# Designing a minibinder against an SH3b domain-containing protein

The target is an SH3b domain-containing protein from Streptomycetaceae, and the sequence may represent just one domain.

Target sequence: MLASSTVYYTSSTTVTPVHAGPSTSYTKVGDLPKHSGITIICQTQGQSKSGPYGTSTIWDKIGNGRYVPDSYVYTGSDGYVAPKC

Starting binder, 70 residues: MKGLSPEQRFQATEKAHAMIDKIIQNGLSKDLSDEQIVKILKAMGMEDEEDIEFVLKKAKEYLKWLKENA

Folding the sequences together gives this model.
Amino acid sequence: MLASSTVYYTSSTTVTPVHAGPSTSYTKVGDLPKHSGITIICQTQGQSKSGPYGTSTIWDKIGNGRYVPDSYVYTGSDGYVAPKC
Amino acid sequence: MKGLSPEQRFQATEKAHAMIDKIIQNGLSKDLSDEQIVKILKAMGMEDEEDIEFVLKKAKEYLKWLKENA
């Protein structure tokens, strides 16, 4: 298994930006709708990003070339909940 | 065993975010004190001090983010 089996949800109050890498300097590839269910493939350190759940340097990989700031995802944890990329 | 489950903490956090949105929408955009937020959480039915502290932290992070990005 290469990804967490747990489904996490994004903010119910704002859309979640998706970038091609773990920083907003990478091409923005889209947004996830409010309250999207995601499975986190792996997590990596990247740009510090403030979001509805705080500020974090952790980015969640959700697909090839698809990274979201962990600060937009409710995991119930300040740290990693999936393998490091 | 006391306090909220992880799912209940998630639901309480999301409810607190929604309440903050309503307060701002109604023109009460002044800083909410910790005491005011705790009163809101207790009015929502929260009793456990550790759960209240958890959701208070999440509410304060949300308010900070809204001020910076809204």

The target's site consists largely of loop residues, including Ser12, Thr13, Thr14, Pro52, Tyr53, Tyr74 and Asp78. Strands contribute Tyr9, Ser50, Gly51 and Gly54, and a helix supplies Tyr72.

All structures and outcomes here come from computation, not from experiment. Each round makes substitutions in the template, the best binder so far, and is judged against it.

## Round 1: H17A

What happens when His17, in the binder's first helix, becomes alanine?

Prediction: Binding weakens greatly. His17 rests against the target's Pro52 and Tyr53, and with alanine the model finds no reliable binding arrangement. A methyl group probably cannot fill the ring's place.

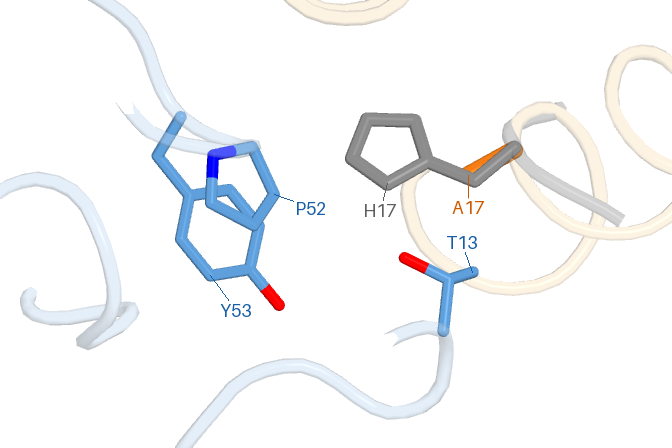
H17A beside target Thr13, Pro52 and Tyr53, with the old side chain gray, the new one orange and target residues blue. Here and below, any dashes link polar atoms that lie close in one sampled model; a bond that most other predictions lack is treated as absent in the text.

## Round 2: D21F

How does phenylalanine fare in place of Asp21, one turn along the same helix?

Prediction: The variant is far less likely to bind. Asp21 only grazes the target's Thr13, yet the variant cannot be placed with confidence. A bulky, nonpolar ring may crowd this edge, though the contacts do not establish that.

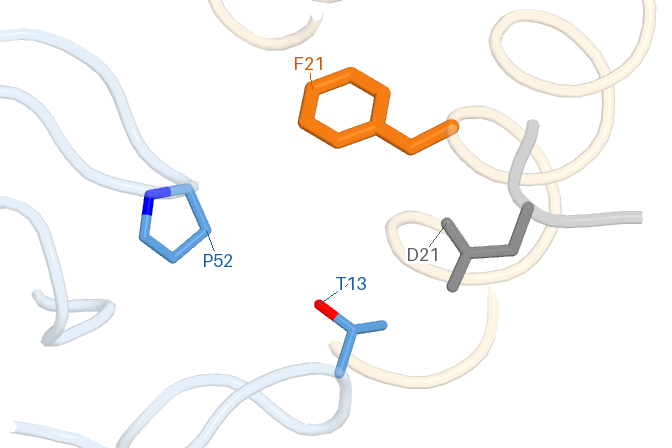
D21F, overlaid on the template's pose, near target Thr13 and Pro52.

## Round 3: F10H

What follows from exchanging Phe10, in the first helix, for histidine?

Prediction: Binding strengthens, and F10H enters the template. Phenylalanine lies against the target's Tyr9, His35 and Tyr74, while histidine keeps only Tyr74. The contacts do not explain the gain, but a smaller, more polar ring may suit this spot.

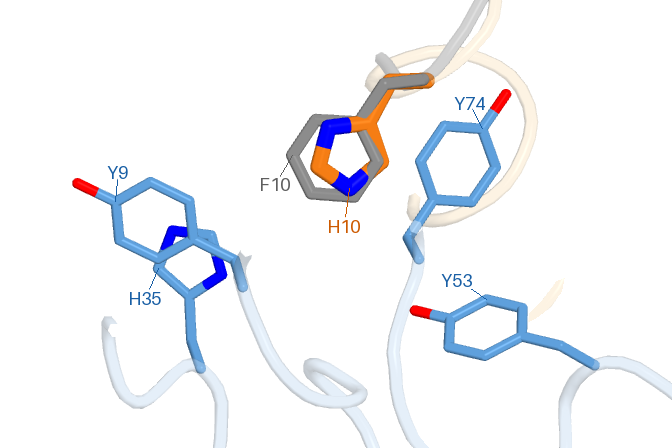
F10H with target Tyr9, His35, Tyr53 and Tyr74.

## Round 4: W65L

What does leucine do in place of Trp65, in the third helix?

Prediction: It sharply weakens binding. Trp65 nestles against the target's Thr14, Ser50, Gly51, Pro52 and Tyr72, and hydrogen-bonds to the Ser50 backbone. Leucine has neither the broad ring nor its NH donor, which probably explains why no dependable complex emerges.

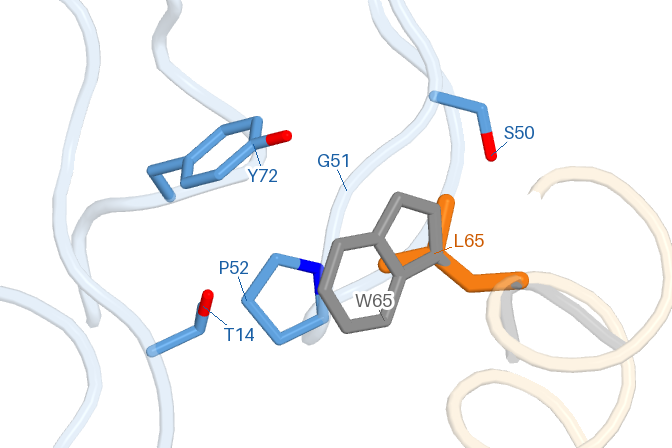
W65L, overlaid on the template's pose, with target Thr14, Ser50, Gly51, Pro52 and Tyr72.

## Round 5: R9K, E14Q and E68R

How do R9K and E14Q in the first helix combine with E68R in the third?

Prediction: The model makes binding much less likely and settles on no clear arrangement. In the template, Arg9 brushes the target's Tyr74, and Glu68 hydrogen-bonds to its Ser50. Glu14 leans on target Tyr53 and hydrogen-bonds to both it and Ser12, including the Ser12 backbone. Glutamine, being neutral, may accept those bonds less well, but no single substitution can be blamed.

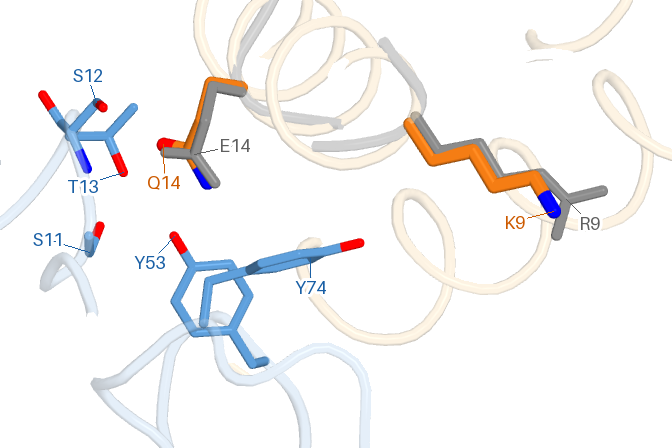
E14Q and R9K, overlaid on the template's pose, near target Ser12, Tyr53 and Tyr74.

## Round 6: R9Y, H10I and W65E

What if the first helix takes R9Y and H10I while the third takes W65E?

Prediction: Binding is far weaker, with no trustworthy placement. The binder's Arg9 and His10 both border target Tyr74, while Trp65 covers the patch around target Pro52. Losing tryptophan could suffice, given round 4, although the effects cannot be separated.

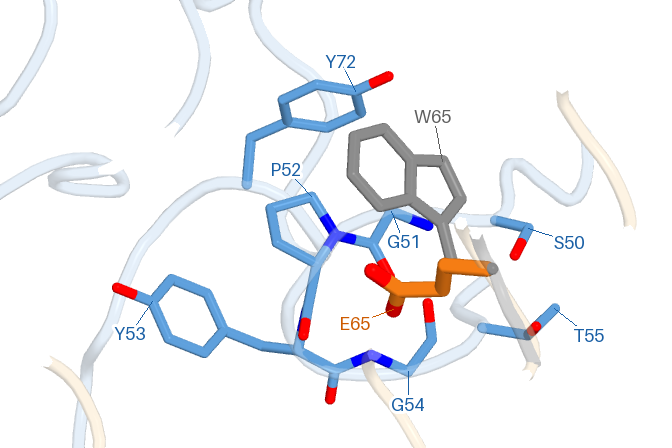
W65E, overlaid on the template's pose, near target Ser50, Gly51, Pro52 and Tyr72.

## Round 7: Q36E

What comes of turning Gln36, in the second helix, into glutamate?

Prediction: The variant is more likely to bind, so Q36E joins F10H in the template. Neither side chain makes lasting contact with the target. The added negative charge might act within the binder, but the interface offers no explanation.

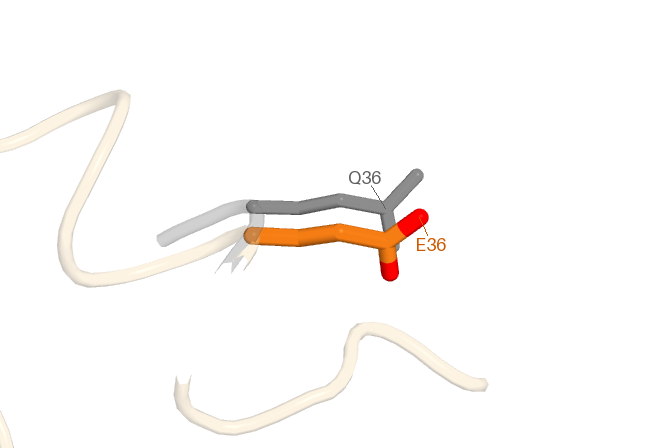
Q36E, with no target residue close enough to draw.

## Round 8: P6A

How does the binder respond when Pro6, early in the first helix, becomes alanine?

Prediction: Binding is essentially unchanged, and the template keeps proline. Pro6 just reaches the target's Tyr74, whereas alanine has no persistent contact. That light touch appears dispensable.

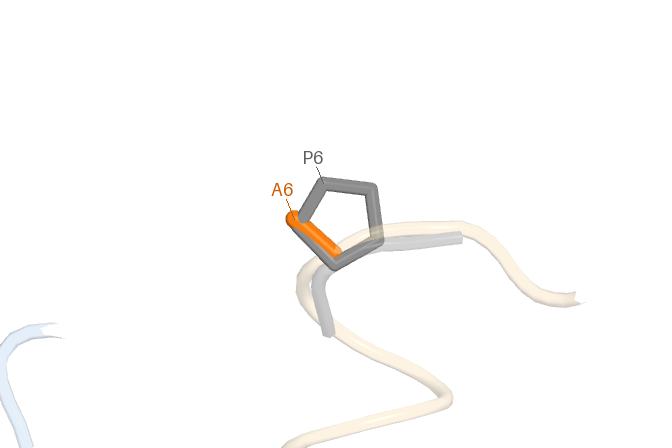
P6A, with no target residue near enough to show.

## Round 9: Y62L

What is the effect of leucine at the third helix's Tyr62?

Prediction: Binding weakens substantially. Leucine still sits against the target's Thr13 and Pro52, but cannot make tyrosine's hydrogen bond to Thr13. The bond from binder Glu68 to target Ser50 also disappears. Nonpolar contact alone seems insufficient at position 62.

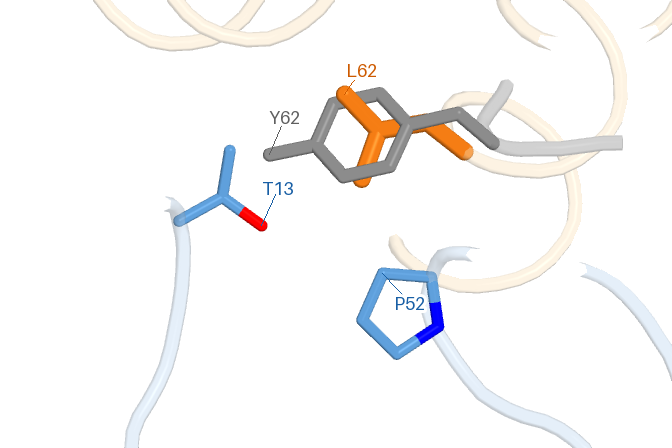
Y62L with target Thr13 and Pro52.

## Round 10: H17L

How does leucine compare with His17 in the first helix?

Prediction: Leucine makes the design far less likely to bind. The model cannot dock it convincingly, whereas histidine lies against target Pro52 and Tyr53. Since alanine behaves similarly, this position probably needs histidine's flat shape or polarity, beyond simple bulk.

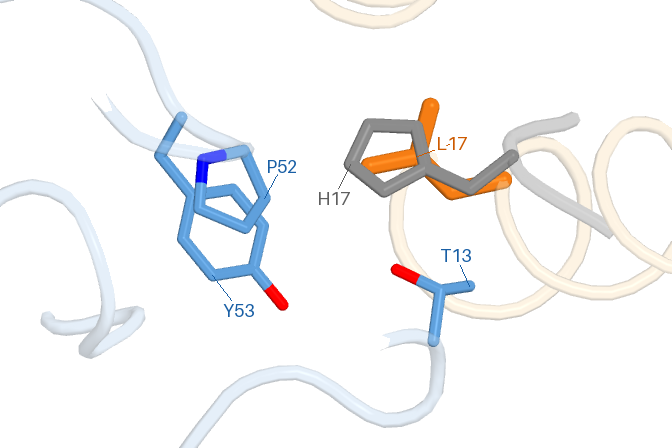
H17L beside target Thr13, Pro52 and Tyr53.

## Round 11: R9K, E61Y and E68P

What results from R9K in the first helix with E61Y and E68P in the third?

Prediction: Together they weaken binding severely and leave the complex uncertain. In the template, Arg9 skims target Tyr74, Glu61 rests on target Tyr53 and Gly54, and Glu68 bonds to target Ser50. Tyrosine might crowd the surface and proline might disturb the helix end, but neither is tested alone.

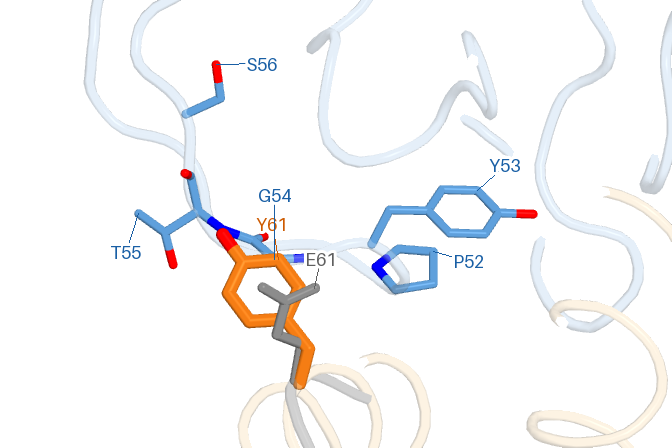
E61Y, overlaid on the template's pose, near target Pro52, Tyr53 and Gly54.

## Round 12: H10M, A18S and E68Y

Where do H10M and A18S in the first helix, plus E68Y in the third, leave the design?

Prediction: It is much less likely to bind, and no credible arrangement appears. The substitutions replace His10 against target Tyr74, Ala18 at the fringe of target Thr13, and Glu68 at target Ser50. Flexible methionine may be a poor stand-in for a ring, though its share of the loss is unknown.

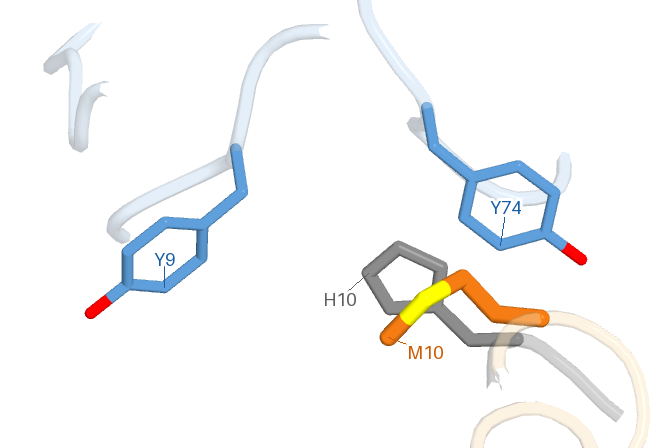
H10M with target Tyr9 and Tyr74.

## Round 13: Y62H

What happens with histidine in place of the third helix's Tyr62?

Prediction: Binding weakens by a large margin, and the binder has no assured position. Histidine is aromatic and can hydrogen-bond, but it is shorter than tyrosine. Taken with Y62L, this suggests a need for both a ring against target Pro52 and a hydroxyl that reaches target Thr13.

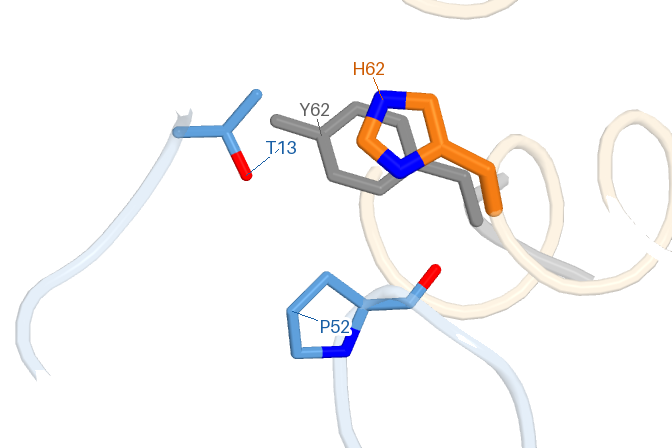
Y62H beside target Thr13 and Pro52.

## Round 14: L28G, K58L and E61N

How does L28G, in a loop, work alongside K58L and E61N in the third helix?

Prediction: The combination strengthens binding, and all three pass into the template. Asn61 keeps glutamate's contacts with target Tyr53 and Gly54 and adds a hydrogen bond to the Tyr53 backbone. Leu58 lightly meets target Pro52, Tyr53 and Tyr74, where lysine has no stable contact. Position 28 has no sustained target contact before or after.

Elsewhere, binder Phe54 now settles against target Tyr74, and binder Glu68 loses its bond to target Ser50, which therefore seems optional. A closer fit around the target's tyrosines may explain the gain, but the credit cannot be divided.

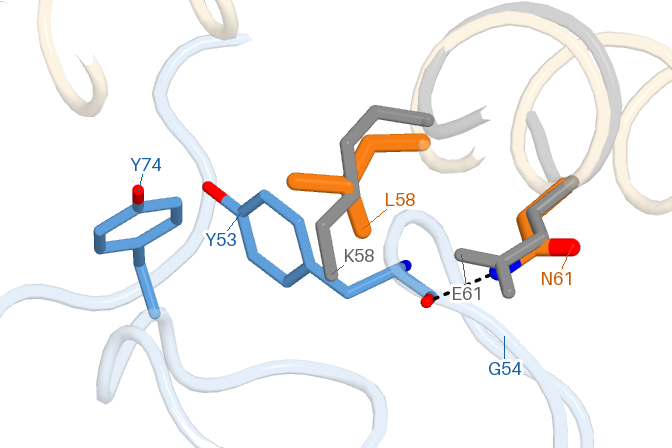
E61N and K58L with target Tyr53, Gly54 and Tyr74.

## Round 15: P6A

What does replacing the first helix's Pro6 with alanine do in this template?

Prediction: The design is about as likely to bind as before, and proline stays. Both side chains make only glancing contact with target Tyr74, consistent with a peripheral position.

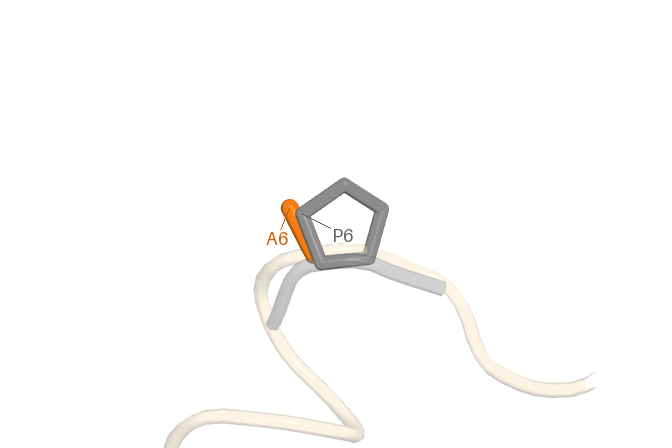
P6A, with no target residue within drawing range.

## Round 16: H10V

How does valine fare at the first helix's His10?

Prediction: Binding becomes far weaker. In this template, histidine contacts both Tyr9 and Tyr74 of the target, while valine reaches only Tyr74. A short, branched side chain probably fits these tyrosines less well than the flat ring of histidine or phenylalanine.

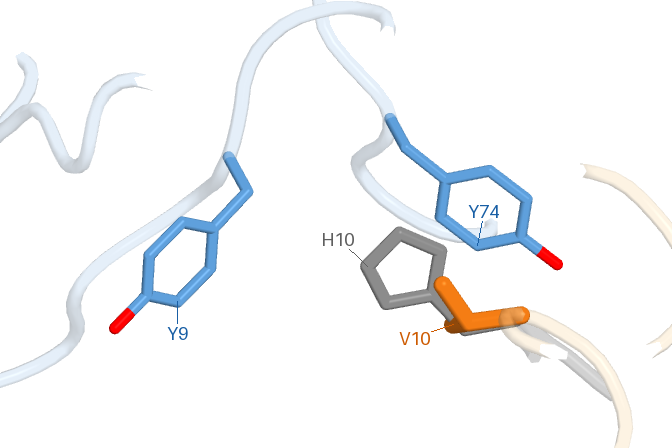
H10V with target Tyr9 and Tyr74.

## The resulting design

The best design is the template from round 14, carrying F10H, L28G, Q36E, K58L and E61N. The model is confident of its interface and rates it far more likely to bind than the starting binder.

Final sequence: MKGLSPEQRHQATEKAHAMIDKIIQNGGSKDLSDEEIVKILKAMGMEDEEDIEFVLKLAKNYLKWLKENA

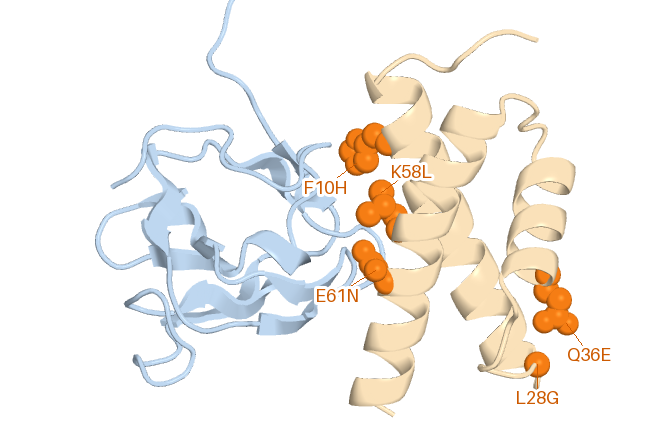
The final complex, with the target pale blue, the binder pale orange and side chains that differ from the start as orange spheres.

## What this target wants from a binder

The predictions favor flat rings on the binder's first and third helices: His10 against target Tyr9 and Tyr74, His17 against target Pro52 and Tyr53, Tyr62 bonding to target Thr13, and Trp65 spanning the patch around Pro52 while bonding to the target's Ser50 backbone.

Around these, the favored binder keeps Glu14 as a hydrogen-bond acceptor for target Ser12 and Tyr53, and a small amide, Asn61, at the Tyr53 backbone. Asn61 arrives with Leu58 and Gly28, and neither it nor Glu14 is tested alone. The binder's Thr13 and Phe54 rest on target Tyr74, and its Lys57 forms a salt bridge with target Asp78, though these positions are never varied. Glu36 is favored for reasons the contacts leave open, while position 6 accepts proline or alanine.

The predictions argue against replacing the interface rings with aliphatic side chains, shortening Tyr62 to histidine, or putting phenylalanine at binder position 21.